# Editing an antibody Fv against CbpM

The surface that this antibody Fv covered on CbpM, a chaperone modulator from Gammaproteobacteria, combined helices bearing hydrophobic and acidic side chains with a neighbouring threonine-rich stretch that was largely loop. At the start, VH supplied nearly all the contacts, through CDR-H1 and CDR-H3.

Target sequence: MANPNLEQLSGLLLDHAQTLSLAELCRCCAIPAEQVLIMVEQGIIEPQETRITTSRWVFASPQILRLKAAMRLQHDLGINIAGAALALDLLDEVKQLRQQLKAYQRRLDTIEAHE

Starting Fv: VH: QVQLQESGPGLVKPSETLSLTCTVSGGSVSDVAYYWGWIRQPPGKGLEWIGSIDYSGSTKYNPSLKSRVTISVDTSKNQFSLKMNSMTAADTAVYYCARIDVYATRRGRIRYHFVFEYWGQGTLVTVSS VL: QSALTQPPSVSGAPGQRVAISCTGSSANIGAGNVVHWYQQLPRTAPKLLIYGNSYRASGVPDRFSGSQSGTSASLVITGLQPEDEADYFCQSNDDFLRAGVFGTGTKVTVL

This is the structural model for those sequences.
């Protein structure tokens, strides 16, 4: 079941390229601040500056998108936060490898076009 | 700017229950970023943390006081409260409420620490027969 | 209940430097927990002065500085002013109690 606040958060990020505070993130995602703190501990998301009071934390668009992905993994697969963290690390690696493959393919296409 | 004000009786008889209320203005007890705490200071002595509550009603208490302390929050009045049972002369102190922020450190692992950011003026509670 | 140990008093003449120590244990400062400092002017509530060992709260002059090493922390006031006469308390978290702990307090007297 999709979380309506995740859909609203996605729209906000795409339309405005905003940062969100801890309070705004909790409100938009309908999650407790404790859960956001746990996700920061697990390395799922990271504020722009960590070594300040958490009331001053802001999260940029990439981090907010990762929060959305972590929540979807937990909801859709029924896995815990640690499982979502592992899954996101693996998905990052897959994304990196796919980007490398696309770069190599473009390079090959350029070589073939000059031949 | 947030302001906090304690209210309640200044005199409590031994064995009775202390009941204090902290009224918050310029901010909200519903703010998820903060905890709301009670601290006391016996005359001429140091500060002792009593406990805290967050927006959801989740509490933490000083283990030495936990058996007789209850902290609650009333979001409709923008207030939080302290009840302390079985008062004795040793509980005579100035009682402060405070807004608590959380400071994060990263030394391998992330650790979270209370910072008592804004304090009320304090209210003296005397326990006397 | 544990408390952080501070000297009961320190004094200095205007313009001079005073330092206040805050000594803890392996359960608090020695565990790597940061130290915060509060100023309590006569007959007033405490006010946050330094947080996270060394960061000044808003409006706090540069003459106030903090540091931490091992199981101890220090607050230094340079260029001592008459208005700095107050009680100063350190505070950290205690891993065993999972709670905030305050220091015993230091009265700063300006001569």
């Amino acid at each position: 079941m999709a979380n309506p606040n995740l859909e609203q958060l996605s729209g906000l990020l795409l339309d405005h390229a905003q940062t969100l505070s801890l309070a705004e993130l909790c409100r938009c995602c309908a999650i407790p601040a404790e859960q956001v703190l746990i996700m920061v501990e697990q390395g799922i998301i990271e504020p722009q500056e960590t070594r300040i009071t958490t009331s001053r934390w802001v999260f940029a668009s990439p981090q907010i998108l990762r929060l959305k992905a972590a929540m979807r993994l937990q909801h859709d697969l029924g896995i815990n936060i640690a499982g979502a963290a592992l899954a996101l690390d693996l998905l990052d690696e897959v994304k990196q490898l796919r980007q490398q493959l696309k770069a190599y393919q473009r390079r090959l296409d350029t070589i073939e076009a000059h031949e | 700017q947030v302001q906090l004000q304690e209210s309640g009786p200044g005199l409590v008889k031994p064995s009775e229950t202390l009941s204090l209320t902290c009224t918050v203005s310029g901010g909200s007890v519903s703010d998820v970023a903060y905890y709301w705490g009670w601290i006391r200071q016996p005359p001429g002595k140091g500060l002792e943390w009593i406990g805290s509550i967050d927006y959801s009603g989740s509490t933490k208490y000083n283990p030495s006081l936990k058996s007789r302390v209850t902290i609650s929050v009333d979001t409709s009045k923008n207030q939080f409260s302290l009840k302390m049972n079985s008062m004795t002369a040793a509980d005579t102190a100035v009682y402060y409420c405070a807004r608590i922020d959380v400071y994060a450190t990263r030394r391998g692992r992330i650790r979270y620490h209370f910072v008592f950011e804004y304090w009320g003026q304090g209210t003296l509670v005397t326990v006397s027969s | 209940q544990s408390a952080l140990t501070q000297p009961p008093s320190v004094s200095g003449a205007p313009g001079q430097r005073v330092a206040i120590s805050c000594t803890g244990s392996s359960a608090n400062i020695g565990a790597g927990n940061v130290v915060h400092w509060y100023q309590q002017l006569p007959r007033t509530a405490p006010k946050l002065l330094i947080y996270g060992n060394s960061y000044r709260a808003s409006g706090v002059p540069d003459r106030f500085s903090g540091s931490q090493s091992g199981t101890s922390a220090s607050l230094v006031i340079t260029g001592l002013q008459p208005e700095d006469e107050a009680d100063y308390f350190c505070q950290s978290n205690d891993d065993f109690l999972r709670a905030g702990v305050f220091g015993t307090g230091t009265k700063v007297t300006v001569l």

Numbering runs sequentially along each chain, not by an antibody scheme. Structures and outcomes alike came from computer prediction, not measurement. Each mutant was compared with the parent, meaning the best design up to that point.

## VH A33W

Set against the parent, the A33W mutant was predicted to bind less well. VH Ala33, in CDR-H1, had rested against target Ser55, whereas the tryptophan mutant could not be placed reliably on the target. The indole may have been too large for that space. Alanine was kept.

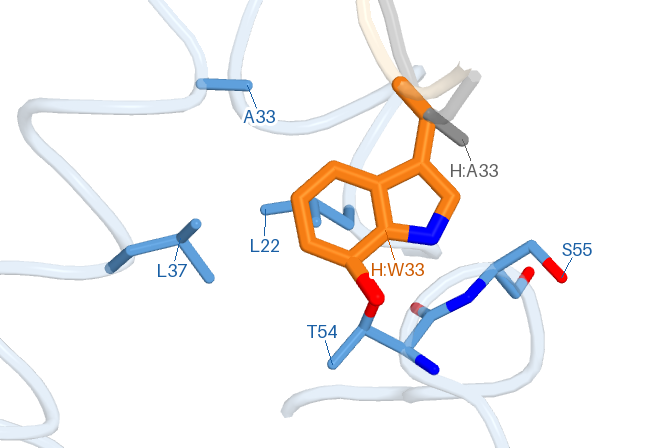
VH A33W near target Leu22, Ala33, Leu37, Thr54 and Ser55, with the old side chain in gray, the new one in orange and target residues in blue. Throughout, dashed lines are the polar contacts of just the one model drawn; the description keeps to bonds found in a majority of the models.

## VH A104Y

Given A104Y, the Fv was expected to fall short of the parent in binding. VH Ala104, in CDR-H3, had touched target Trp57. With tyrosine, no dependable binding arrangement emerged, perhaps because the ring crowded a spot suited to a methyl group. The edit was dropped.

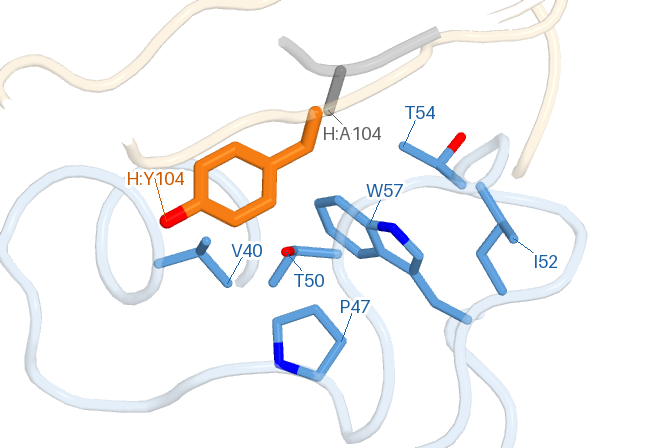
VH A104Y with target Thr50, Ile52, Thr54 and Trp57.

## VH Y112F

By prediction, Y112F left the Fv binding less tightly. VH Tyr112, in CDR-H3, had hydrogen-bonded to the backbone of target Leu37 while lying against Leu37, Thr54 and Trp57. The mutant's position on the target was uncertain. Phenylalanine lacks only the hydroxyl, suggesting that this group helped anchor the loop. Tyrosine stayed.

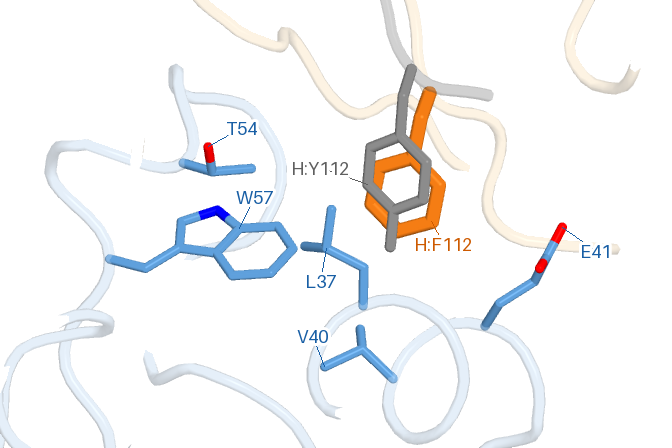
VH Y112F with target Leu37, Thr54 and Trp57.

## VH D54N

Relative to the parent, D54N strengthened the modelled association. VH Asp54, in CDR-H2, had made no consistent contact, but asparagine hydrogen-bonded to target Glu34. Replacing a carboxylate with an amide probably removed charge repulsion while supplying a donor. VH Val32 also gained contact with target Leu22, and VH Ala104 formed a main-chain hydrogen bond with target Ile52. This mutant became the parent.

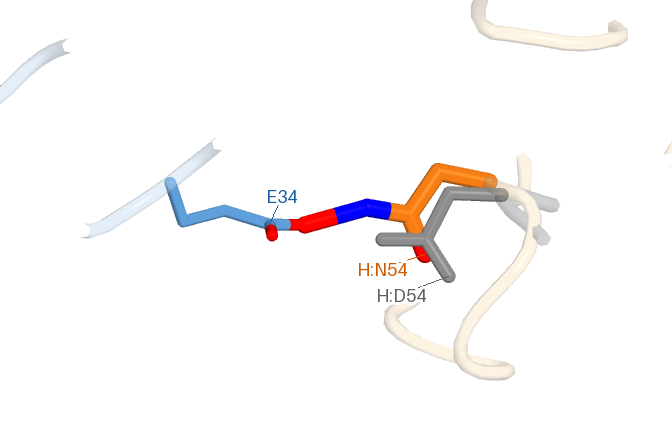
VH D54N with target Glu34.

## VH Y112M

Introduced into the Fv, Y112M compromised the predicted affinity. Methionine retained contact with target Leu37 and Trp57 and reached Val40 and Glu41, but lost Thr54 and the hydrogen bond to the Leu37 backbone. Elsewhere, VH Tyr55 met target Ala33 and VH Val32 left target Cys26. As with phenylalanine, hydrophobic bulk apparently could not replace the hydroxyl. The parent was unchanged.

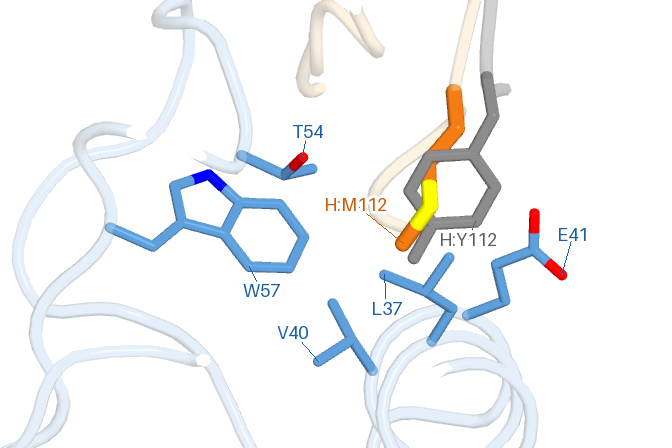
VH Y112M with target Leu37, Val40, Glu41, Thr54 and Trp57.

## VH D101E

Once D101E was made, the computed interaction was stronger. This CDR-H3 residue lay against target Thr53 and hydrogen-bonded to Ser55 both before and after. Meanwhile, VH Tyr103 lost its packing and backbone hydrogen bond with target Arg51, and VL Tyr51 lost its hydrogen bond to target Arg56. The longer side chain may have reached Ser55 more comfortably, but the contacts did not explain the gain. The edit was carried forward alongside D54N.

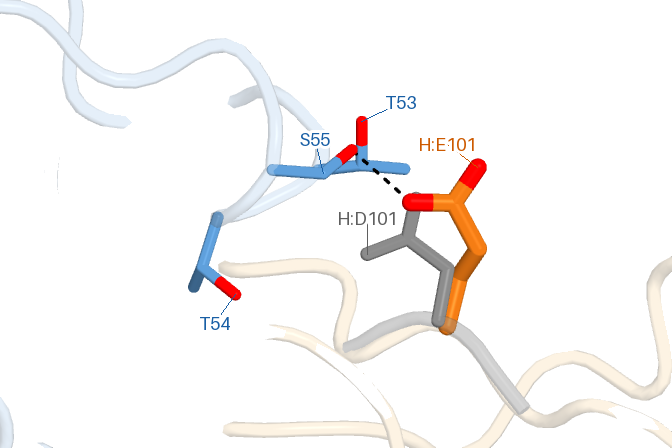
VH D101E with target Thr53, Thr54 and Ser55.

## VH I110N

Compared with the parent, the I110N mutant had far weaker predicted binding. VH Ile110, in CDR-H3, had nestled against target Val40, Glu41 and Thr50. With asparagine, the complex could not be modelled with confidence. A polar amide was probably a poor cover for the nonpolar parts of those side chains. Isoleucine remained.

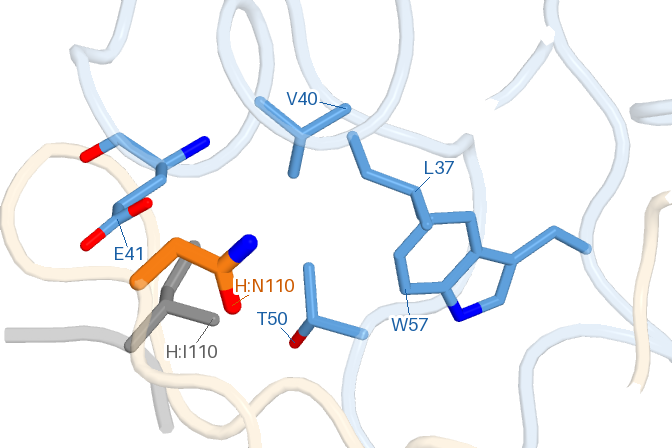
VH I110N with target Val40, Glu41 and Thr50.

## VH R106K

With R106K, the Fv was expected to bind about as well as the parent. VH Arg106, in CDR-H3, had formed a salt bridge with target Glu46 and leaned against Arg51. Lysine kept only the Arg51 contact, suggesting that the salt bridge contributed little. The parent retained arginine.

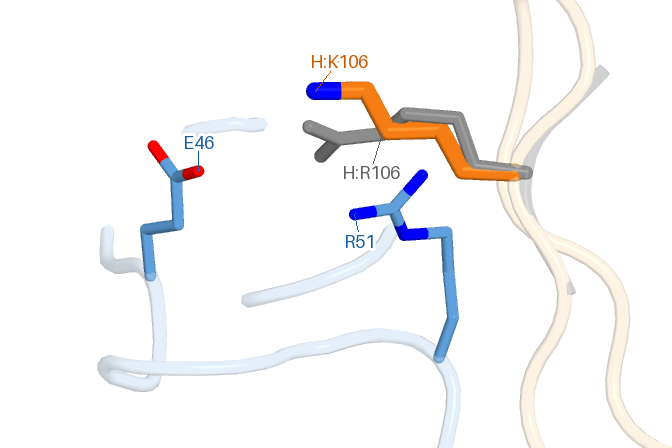
VH R106K with target Glu46 and Arg51.

## VH V102S

V102S left the modelled Fv binding far less tightly. VH Val102, in CDR-H3, had met target Thr54 through both packing and a main-chain hydrogen bond. Serine preserved the bond but lost the packing, while VH Tyr103 regained its hydrogen bond to the target Arg51 backbone. Valine's branched, nonpolar side chain therefore seemed important, and may also have steadied the loop. The edit was discarded.

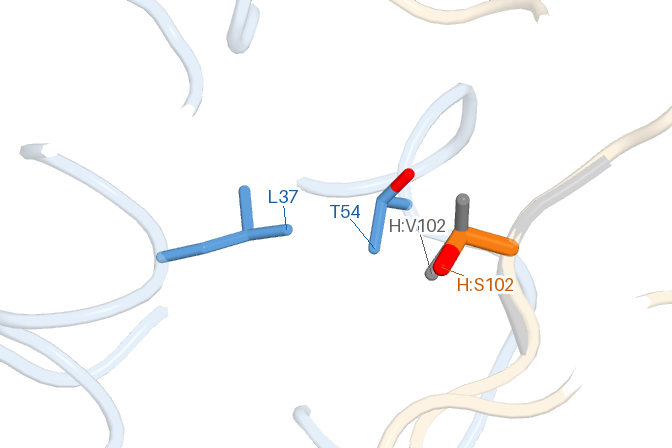
VH V102S with target Leu37 and Thr54.

## VH A104T

Relative to the parent, A104T weakened the predicted association. VH Ala104 had by now lain against target Thr50 and bonded main chain to main chain with Ile52. Threonine kept that bond, added side-chain hydrogen bonds to the Thr50 and Ile52 backbones, and rested against Trp57 instead of Thr50. VH Ile110, however, lost contact with target Glu41. Together with the tyrosine result, this suggested a site too tight for larger residues, even ones offering new bonds. Alanine stayed.

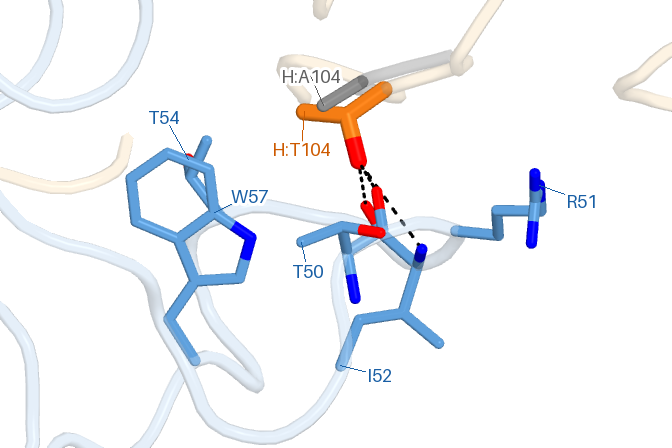
VH A104T with target Thr50, Ile52 and Trp57.

## VH I110K

Introducing I110K sharply reduced the computed affinity. Isoleucine had covered target Val40, Glu41 and Thr50, whereas the lysine mutant had no trustworthy placement. Although lysine could in principle pair with Glu41, this outcome, like that of asparagine, pointed to a need for nonpolar packing. The edit was not kept.

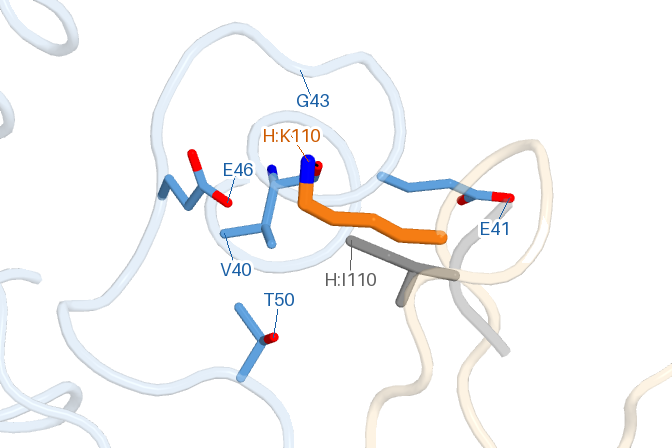
VH I110K with target Val40, Glu41, Glu46 and Thr50.

## VH V32F

Once V32F was made, the predicted interaction was severely undermined. VH Val32, in CDR-H1, had fitted against target Leu22, Ala23 and Ala33. Phenylalanine kept Ala23 and touched Cys26 but lost Leu22 and Ala33, as though the ring could not settle into this helical patch. Valine was retained.

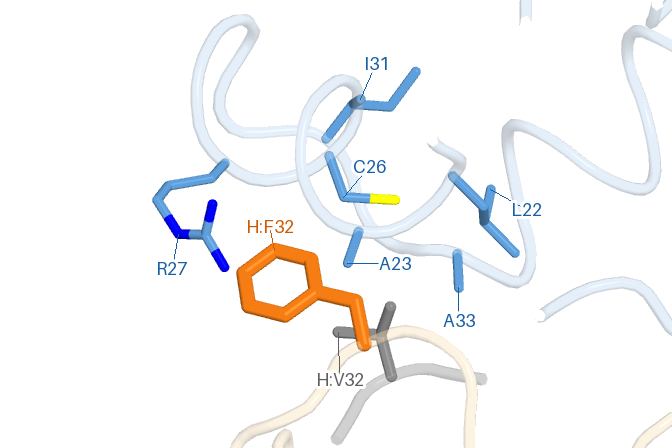
VH V32F with target Leu22, Ala23, Cys26 and Ala33.

## VH Y35S

Against the parent, the Y35S mutant showed poorer modelled binding. VH Tyr35, in CDR-H1, had only grazed target Glu34, and serine made no lasting contact, although VH Tyr55 gained packing against target Ala33 and Glu34. So faint a contact hardly explained the decline; the ring may also have supported the surrounding loops. Tyrosine remained.

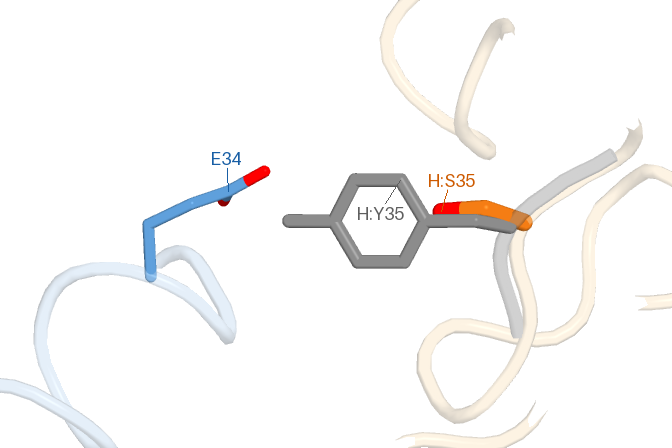
VH Y35S with target Glu34.

## VH Y55W

Given Y55W, the Fv was expected to bind far more weakly than the parent. VH Tyr55, in CDR-H2, had hydrogen-bonded to the backbone of target Ala33, but tryptophan held no stable contact. The bulkier indole presumably could not reproduce the geometry of the phenolic hydroxyl. The edit was set aside.

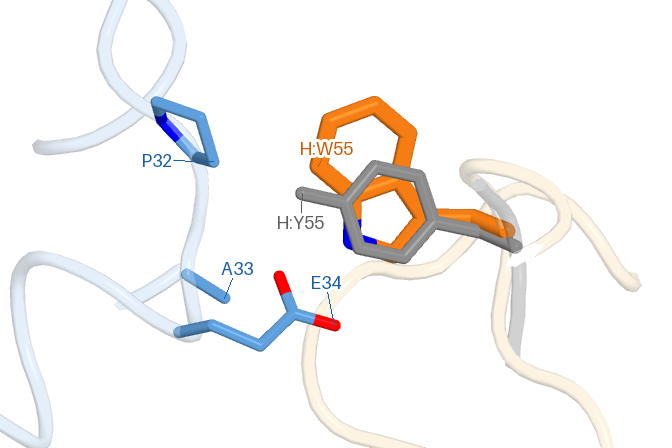
VH Y55W with target Pro32, Ala33 and Glu34.

## VH Y103L

In the prediction, Y103L left the Fv binding more tightly. Tyrosine and leucine at this CDR-H3 position both lay against target Ile52 and Thr53, so the contacts did not account for the improvement. A smaller aliphatic side chain may simply have fitted better. The edit was carried forward.

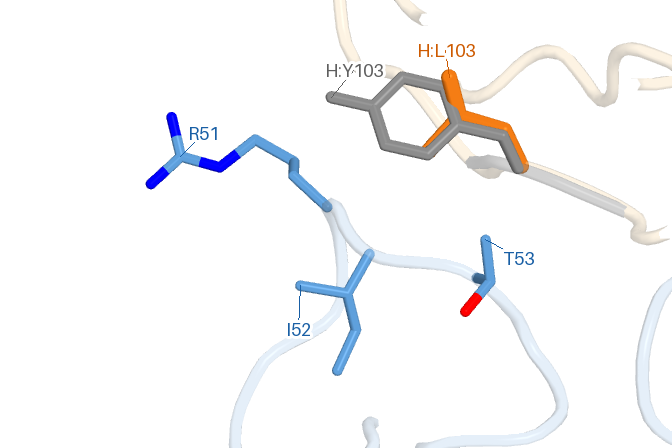
VH Y103L with target Arg51, Ile52 and Thr53.

## The final design

The best design combined VH D54N, D101E and Y103L. Its predicted binding was far better than that of the starting Fv, and its interface was modelled with confidence.

Final Fv: VH: QVQLQESGPGLVKPSETLSLTCTVSGGSVSDVAYYWGWIRQPPGKGLEWIGSINYSGSTKYNPSLKSRVTISVDTSKNQFSLKMNSMTAADTAVYYCARIEVLATRRGRIRYHFVFEYWGQGTLVTVSS VL: QSALTQPPSVSGAPGQRVAISCTGSSANIGAGNVVHWYQQLPRTAPKLLIYGNSYRASGVPDRFSGSQSGTSASLVITGLQPEDEADYFCQSNDDFLRAGVFGTGTKVTVL

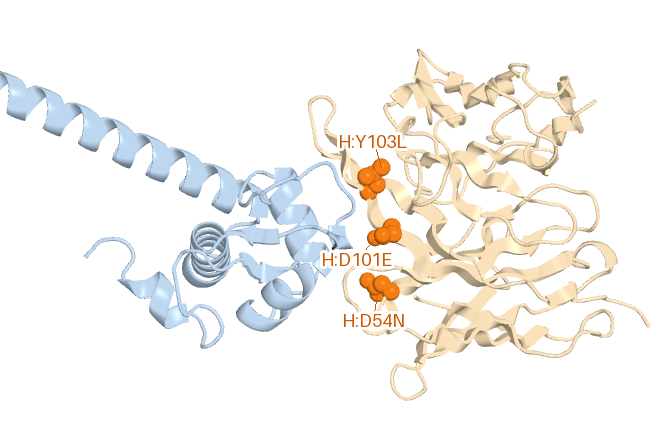
The whole final complex, with CbpM in pale blue, the Fv in pale orange and the side chains that differ from the start as orange spheres.

## What CbpM wanted from a binder

The predictions favored a close-fitting CDR-H3 along target Thr50 to Trp57. VH Val102 and Ala104 made main-chain hydrogen bonds to target Thr54 and Ile52, with valine preferred over serine and alanine over larger residues. Glutamate suited VH position 101, facing target Ser55, and leucine suited position 103, against target Ile52 and Thr53.

On the helices, the models favored compact VH Val32 against target Leu22, Ala23 and Ala33, and nonpolar VH Ile110 over target Val40 and Glu41. VH Tyr55 and Tyr112 supplied hydroxyls to the backbones of target Ala33 and Leu37. Target Glu34 appeared to prefer neutral donors, finally bonding with VH Tyr35, Asn54 and Ser58.

The predictions argued against extra bulk at VH positions 32, 33 and 104, polar replacements at 102 and 110, aspartate at 54, and loss of the tyrosines at 35, 55 and 112. VH position 106 tolerated either arginine or lysine, and its salt bridge appeared dispensable.